The starting design is a nanobody that sits against a helix of its target, arsenate reductase, mainly through its CDR2 and CDR3 loops. All structures and binding outcomes here are computed, not measured.

Target sequence: MVVIHHNPDCGTSRNVLNIIKAAGYTPTVIEYLKEGWTKAQLLALFAATNLTPKTALRVSKSPAQELGLLSEDVTEETILEAMLEYPILVNRPIVCSEKGVKLCRPSETVLDLLEKWPEDEFYKEDGERVITTA

Starting nanobody sequence: AVQLQASGGGFVQPGGSLRLSCAASGFTSNNYVIGWFRQAPGKEREFVSYIDYSGGNTYYEDSVKGRFTISRDNSKNTVYLQMNSLRAEDTATYYCAALSYNYRTGLVTEYWGQGTQVTVSS

The two are predicted to dock like this:
């Protein structure tokens, strides 16, 4: 079983989802911008990924700067609370399987979470080939 | 059933130390983290620290960073919070909780233990 916290407007997130499907999985797709996050969920995911709110923070195309989250003296708790209010602040995609939890940037790192891989060559949306042999 | 039992609270002077223990049982997998939370009178419950099953992923709220250390002994199914350089503002009921992420649904289940009182006063 595979879970992806997915942003359909993000190319990296789409590439990861397509790799999962090409490997023969039917993933549980959570659109976190619609569902939102809970504090318990983020704490569990960050522990499993070895991230902190600061290292999981999406800076580009998010309100992080406007909210003061890029300051050196901002607390991790402040960033975490902002992530609950503005789900876009959490970087993407976070993928979960029985093999672990990972922030899959770049997209091909999702292969580390899969027991089976795509049998054929996989191509990203921009045409870049992903090597799928172990 | 999942059970969590916090212990080790007490009365201590400022600058002192205490070690809290959280005994955990009833988990069917290793896909969880144990965290410490605290609640002072008249305040909301706040996060203190967490540790995953492996012990490799730890996190601390900024006001306790450098003073508190979370650890675990999986042979005893116990998580510890070593609290050093205690201050009056650390006075609270301390709770341990487990957060279990479900790989099949993306949902988290929270399990809460009973609290243990920590009082830091002259």
């Amino acid at each position: 079983m595979v879970v992806i916290h997915h942003n359909p407007d993000c190319g990296t997130s789409r590439n990861v989802l397509n790799i999962i499907k090409a490997a023969g999985y039917t993933p549980t797709v959570i659109e976190y911008l619609k569902e939102g996050w809970t504090k318990a969920q983020l704490l569990a995911l960050f522990a499993a990924t070895n991230l902190t709110p600061k290292t999981a923070l999406r800076v580009s195309k998010s309100p992080a700067q406007e909210l003061g989250l890029l300051s050196e003296d901002v607390t991790e708790e402040t960033i975490l609370e902002a992530m609950l209010e503005y789900p876009i602040l959490v970087n993407r995609p976070i993928v979960c399987s029985e093999k672990g939890v990972k922030l899959c940037r770049p997209s091909e790192t999702v292969l580390d979470l899969l027991e089976k891989w795509p049998e054929d060559e996989f191509y990203k949306e921009d045409g870049e080939r992903v090597i799928t042999t172990a | 059933a999942v059970q969590l039992q916090a212990s080790g609270g007490g009365f201590v002077q400022p600058g002192g130390s205490l070690r809290l223990s959280c005994a955990a049982s009833g988990f069917t997998s290793n896909n969880y983290v144990i965290g410490w939370f605290r609640q002072a009178p008249g305040k909301e419950r706040e996060f203190v620290s967490y540790i995953d099953y492996s012990g490799g992923n730890t996190y601390y709220e900024d006001s306790v960073k450098g003073r508190f250390t979370i650890s675990r002994d999986n042979s005893k199914n116990t998580v510890y919070l070593q609290m050093n350089s205690l201050r009056a503002e650390d006075t609270a009921t301390y709770y341990c909780a487990a957060l279990s992420y479900n790989y099949r649904t993306g949902l988290v289940t929270e399990y809460w233990g009973q609290g243990t009182q920590v009082t830091v006063s002259s």

Numbering runs sequentially along each chain and follows no antibody scheme. The binder's Phe47, Tyr50, Leu99 and Val108 cover the helix face formed by target Ala40, Gln41, Leu43 and Ala47. On one side, binder Tyr59 rests against target Thr52, Pro53 and Glu76. On the other, binder Tyr101 hydrogen-bonds to target His5, and binder Tyr103 meets target Ser97 and Glu98. Each trial edits the incumbent, the best design so far.

## Trial 1: Y50W/N57F/Y101M

The Y50W/N57F/Y101M variant is predicted to bind worse than the start, which remains the incumbent. Binder Tyr50 and Asn57 originally hydrogen-bond to the backbone of target Ala47, and binder Tyr101 to target His5. Replacing these polar groups may explain the loss, but the variant cannot be placed reliably, so its contacts are unknown.

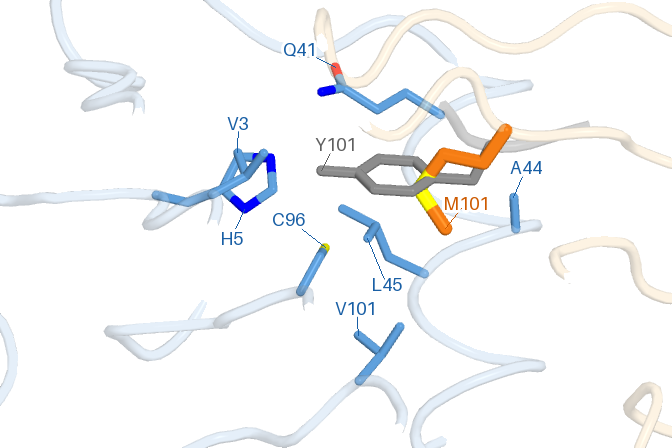
Y101M near target His5, Leu45 and Cys96, with the old side chain gray, the new one orange and target residues blue. Only one of the repeated predictions is pictured each time, with dashes for its possible hydrogen bonds; the description keeps to bonds found in a majority of the models.

## Trial 2: D52F/T109D

Computed binding is tighter for D52F/T109D, which becomes the incumbent. Binder Asp52 only grazes target Ala47, whereas phenylalanine lies against target Phe46 and Ala47. Binder position 109 makes no lasting contact before or after. A ring covering nonpolar surface is the likelier cause, although the edits are not separated and other contacts shift, with binder Val33 now reaching target Leu43.

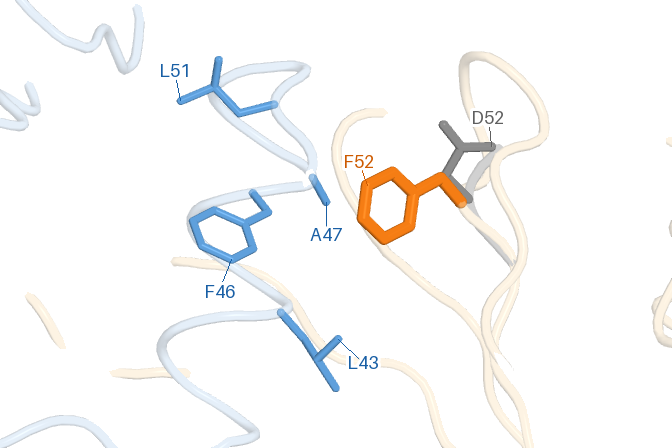
D52F near target Phe46 and Ala47, with the old binder laid onto the new pose.

## Trial 3: Y32L/F52D/R104S

For Y32L/F52D/R104S, the predicted result is a large loss relative to the incumbent, which stays. No dependable pose emerges. In the incumbent, binder Tyr32 and Arg104 hardly touch the target, so suspicion falls on exchanging the Phe52 ring for a charge.

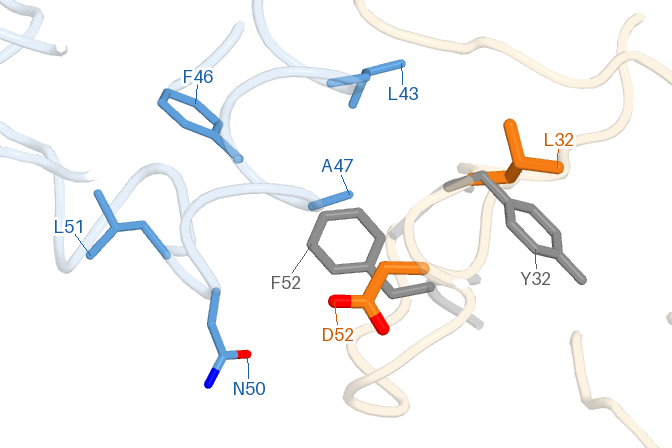
F52D and Y32L with target Leu43, Phe46 and Ala47.

## Trial 4: V33W

The V33W variant is expected to bind far worse and is dropped. Binder Val33, in CDR1, sits against target Leu43. Tryptophan is probably too large for the space beside the helix, though its placement is too uncertain to confirm a clash.

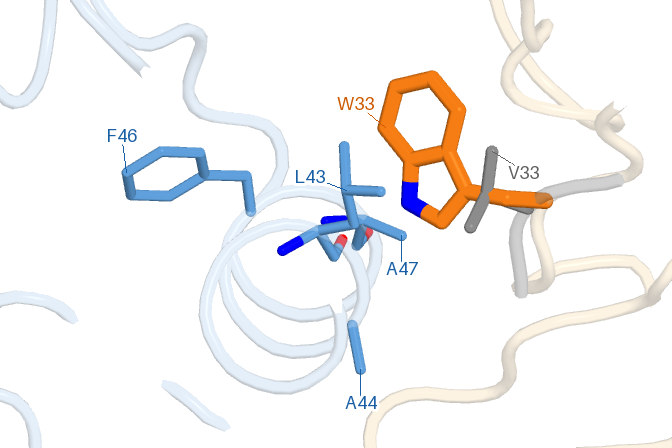
V33W near target Leu43 and Ala47, with the variant laid onto the earlier design's pose.

## Trial 5: Y59V

Computed binding is weaker for Y59V, so the tyrosine stays. Binder Tyr59 lies against target Pro53 and Glu76, while valine contacts only target Glu77. Aromatic rings often stack well on proline, and a short, branched side chain presumably cannot cover the same surface.

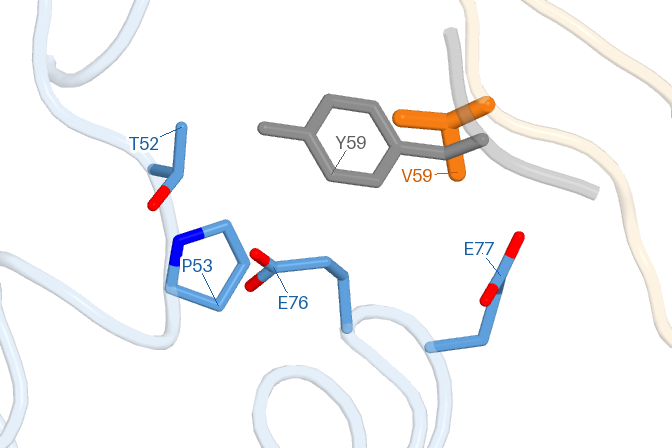
Y59V with target Pro53, Glu76 and Glu77.

## Trial 6: N31A/Y59F/V108H

For N31A/Y59F/V108H, the prediction is a gain over the incumbent, and all three edits are carried forward. Binder Phe59 keeps target Pro53 and Glu76 and adds Glu77 and Leu80, perhaps settling closer without the hydroxyl. Binder His108 retains target Ala40 and Gln41 but gives up Ala44, and binder Ala31 only brushes target Ala48, which the asparagine contacted. This trial alone cannot apportion the credit.

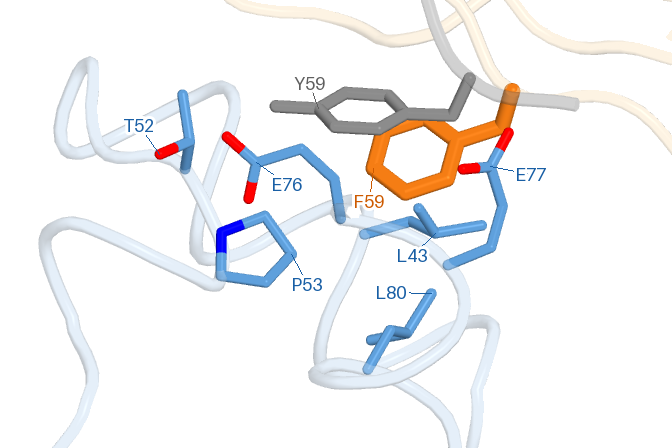
Y59F with target Pro53, Glu76, Glu77 and Leu80.

## Trial 7: N57R

The N57R variant is predicted to bind better and becomes the incumbent. By this stage, binder Asn57 scarcely reaches target Thr52 and Glu76. Arginine lies along target Thr52 and hydrogen-bonds to the backbone of target Leu51. Its length plausibly brings a donor to a carbonyl that asparagine cannot reach.

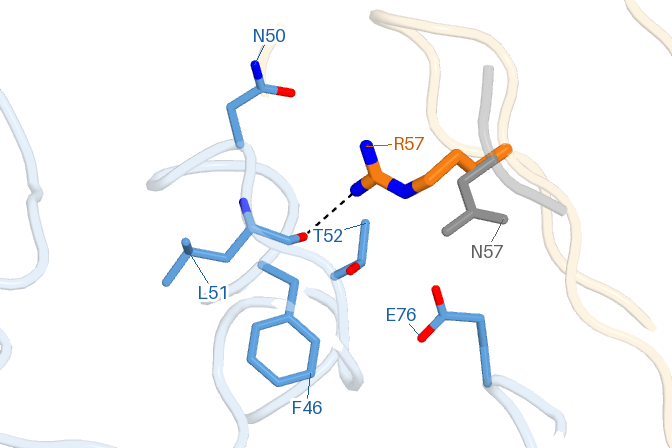
N57R with target Leu51, Thr52 and Glu76.

## Trial 8: H108V

The computation gives weaker binding for H108V, so histidine stays. Both side chains contact target Ala40 and Gln41, and valine even regains Ala44, so local contacts do not explain the loss. Elsewhere, binder Tyr101 leaves target Ala48, and binder Tyr103 shifts from target Cys96 and Gly100 to Ser97 and Glu98. Histidine may help position the rest of CDR3.

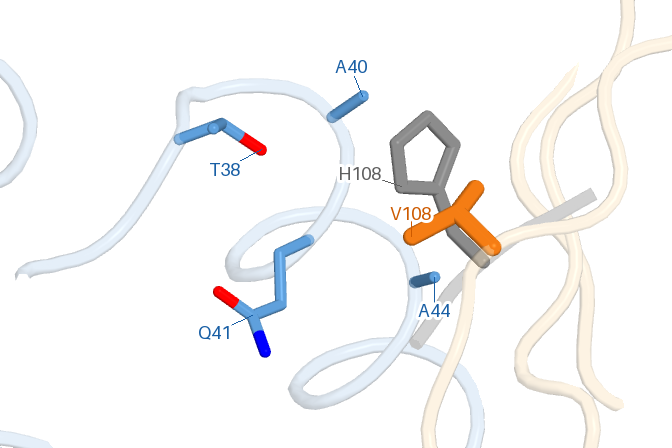
H108V with target Ala40, Gln41 and Ala44.

## Trial 9: F52D/R57A/Y103D

For F52D/R57A/Y103D, the modelled result is a large loss, and the incumbent stands. Binder Asp52 abandons target Leu43, Phe46 and Ala47, and binder Ala57 loses the hydrogen bond to target Leu51. Binder Asp103 merely skims the surface where tyrosine covered target Cys96, Gly100 and Val101. These losses come together, so their individual costs are unknown.

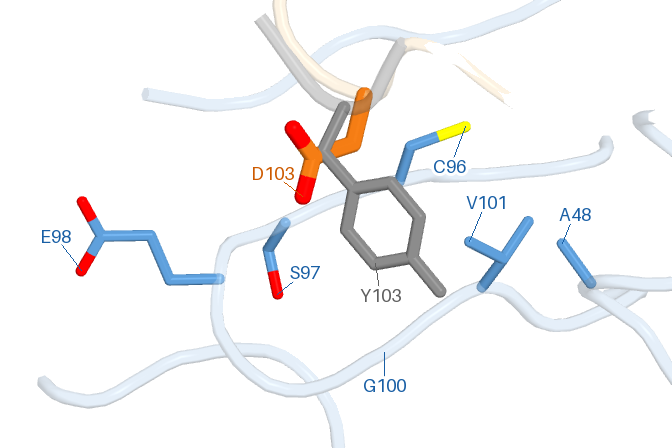
Y103D with target Cys96, Gly100 and Val101.

## Trial 10: Y32T/V33I/L107T

The Y32T/V33I/L107T variant is predicted to bind far worse and is set aside. Binder Ile33 keeps target Leu43 and adds Ala47, while binder positions 32 and 107 have little contact before or after. However, binder Phe52 loses target Leu43, and binder Phe59 and Tyr60 lose target Glu77. Added bulk or altered loop support may be displacing these residues.

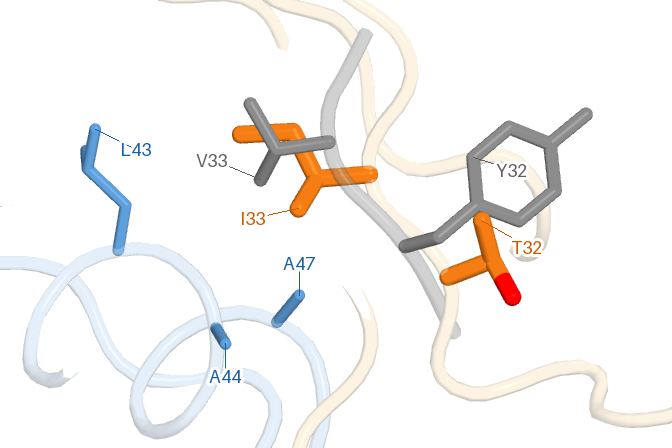
V33I and Y32T with target Leu43, Ala44 and Ala47.

## Trial 11: A31N

Computed binding is essentially unaltered for A31N, and the incumbent keeps alanine. Either residue only brushes target Ala47 and Ala48, suggesting that N31A contributes little in trial 6. Binder Arg57 trades its hydrogen bond to target Leu51 for a salt bridge with target Glu76, with no evident net cost.

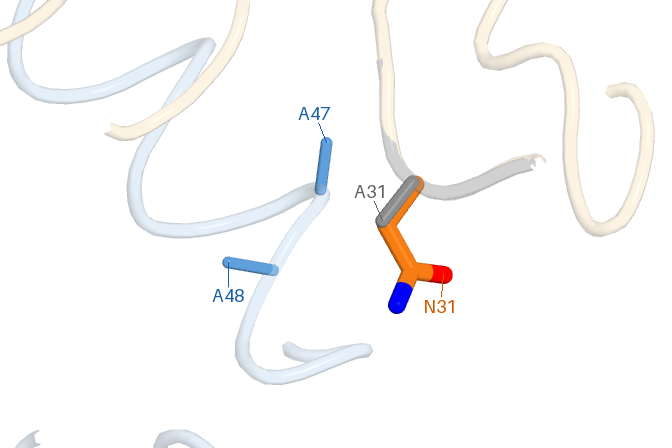
A31N with target Ala47 and Ala48.

## Trial 12: F52S

For F52S, the prediction is a large loss, so phenylalanine stays. Its ring covers target Leu43, Phe46 and Ala47, whereas serine makes no stable contact. This single, uncharged substitution suggests that losing the nonpolar packing is costly in itself, and it supports Phe52 as the source of the gain in trial 2.

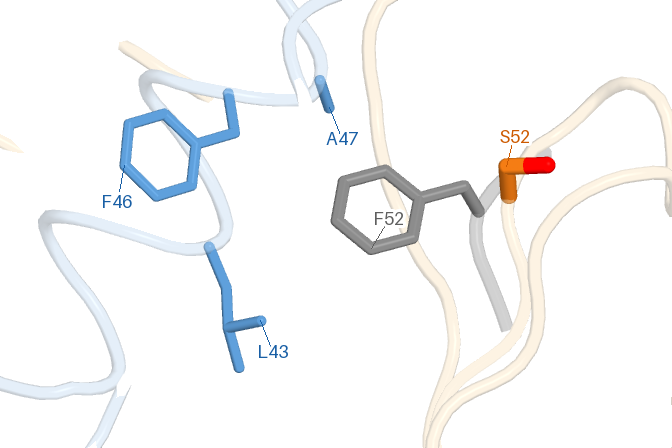
F52S with target Leu43, Phe46 and Ala47.

## Trial 13: F59Y/Y103I

The F59Y/Y103I variant is expected to bind about as well as the incumbent, which is retained. Binder Tyr59 holds target Glu76 and Glu77 but loses Pro53 and Leu80. Binder Ile103 keeps target Cys96 but loses Gly100 and Val101. The reduced contacts do not explain the tie, though both positions appear to tolerate these largely nonpolar substitutes, at least together.

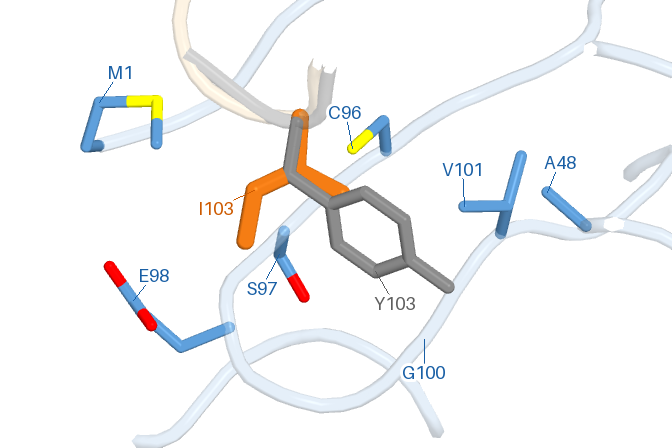
Y103I with target Cys96, Gly100 and Val101.

## Trial 14: A31N/F52S/H108V

Computed binding is far weaker for A31N/F52S/H108V, which is discarded. Binder Asn31 and Ser52 make no lasting contact, while binder Val108 adds target Ala44. Target Glu77 loses its bonds to binder Tyr60 and Lys65 and lies near the like-charged binder Glu61. The single edits point to F52S as the main cost, with H108V contributing.

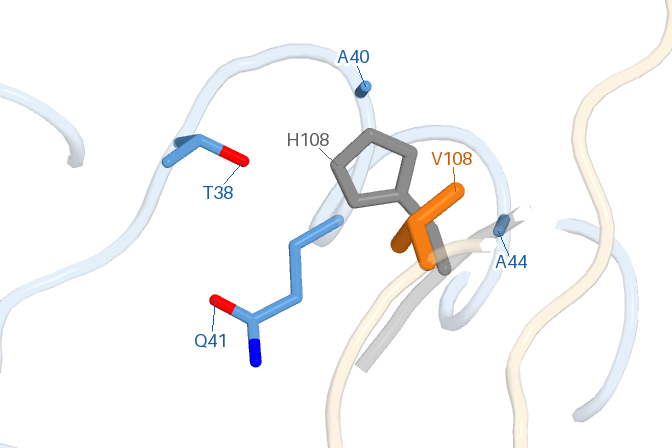
H108V with target Thr38, Ala40, Gln41 and Ala44.

## Trial 15: A31K/G106S

For A31K/G106S, the predicted result is a large loss, leaving the incumbent in place. Both positions gain contact: binder Lys31 meets target Ala48, and binder Ser106 meets target Val3 and Ile30. Yet binder Tyr101 loses target Ala48 and Val101, and binder Tyr103 loses target Gly100. Serine may disturb a turn that suits glycine, or lysine may crowd the neighbouring loop.

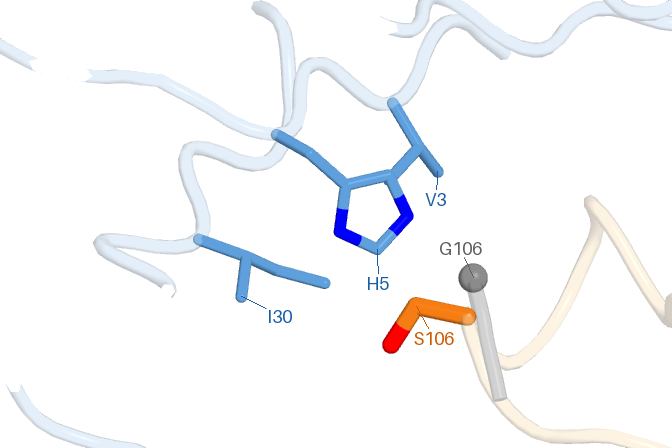
G106S with target Val3, His5 and Ile30.

## Trial 16: L99Y/Y103R

The L99Y/Y103R variant is modelled as binding far worse and is not kept. Binder Tyr99 adds target Ala44 to the leucine's contacts, while binder Arg103 leaves target Cys96, Gly100 and Val101 for Glu98. The hydrogen bond from binder Tyr101 to target His5 also disappears. Either the bulk or the charge could be unseating CDR3.

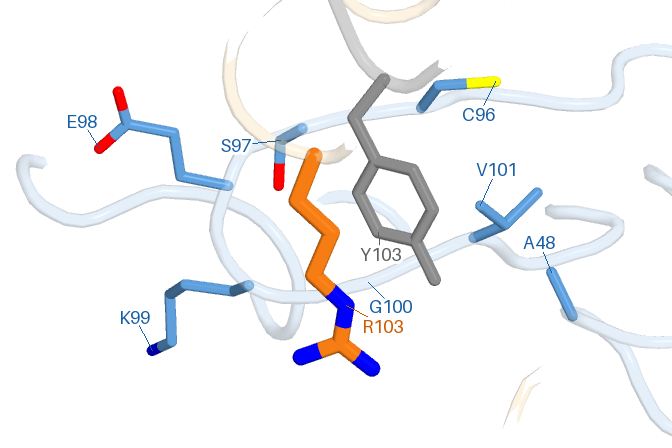
Y103R with target Cys96, Glu98 and Val101.

## Trial 17: F52E/R57V/Y103D

The computation gives far weaker binding for F52E/R57V/Y103D, and the incumbent holds. Binder Glu52 only grazes target Phe46 and Leu51. Binder Val57 keeps target Thr52 but lacks arginine's hydrogen bond, and binder Asp103 retains only target Cys96. Carboxylates are costly to remove from water and probably substitute poorly for rings on these surfaces.

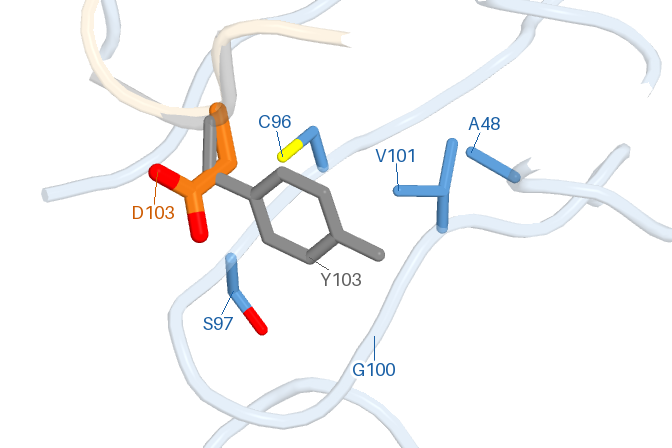
Y103D with target Cys96, Ser97 and Val101.

## What the target wants from a binder

The best design overall comes from trial 7 and carries N31A/D52F/N57R/Y59F/V108H/T109D. It is predicted to bind far better than the start, with moderate confidence in the modelled interface.

Final nanobody sequence: AVQLQASGGGFVQPGGSLRLSCAASGFTSNAYVIGWFRQAPGKEREFVSYIFYSGGRTFYEDSVKGRFTISRDNSKNTVYLQMNSLRAEDTATYYCAALSYNYRTGLHDEYWGQGTQVTVSS

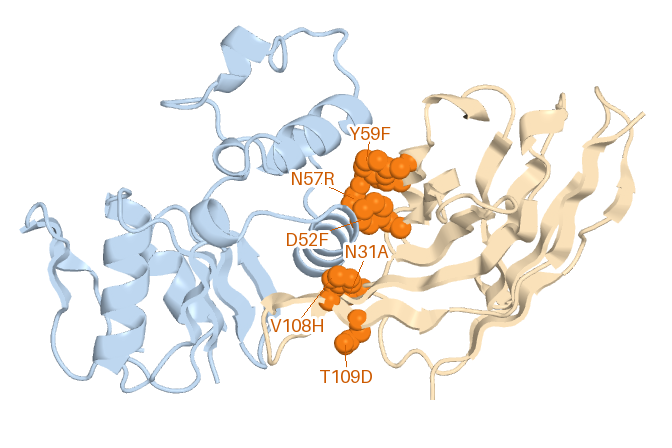
The whole final complex, with the target pale blue, the binder pale orange and side chains that differ from the start as orange spheres.

The predictions favor nonpolar cover over the target helix, most clearly from binder Phe52 on target Leu43, Phe46 and Ala47, with binder Val33, Tyr50 and Leu99 alongside. On one flank, they favor binder Arg57 reaching the backbone of target Leu51 and an aromatic ring at binder position 59, while binder Tyr60 and Lys65 bond to target Glu77. In CDR3, they prefer His108 to valine. Binder Tyr101 supplies packing and a hydrogen bond to target His5, and tyrosine, or perhaps isoleucine, suits binder position 103 beside target Cys96.

Within the binder, the predictions argue against small polar or acidic residues at 52, tryptophan at 33 and valine at 59. Charge at 103, extra bulk at 99 and replacement of Gly106 also look risky, although that evidence comes only from combined edits. Across the series, an added contact tends not to pay when the binder's aromatic residues lose their own.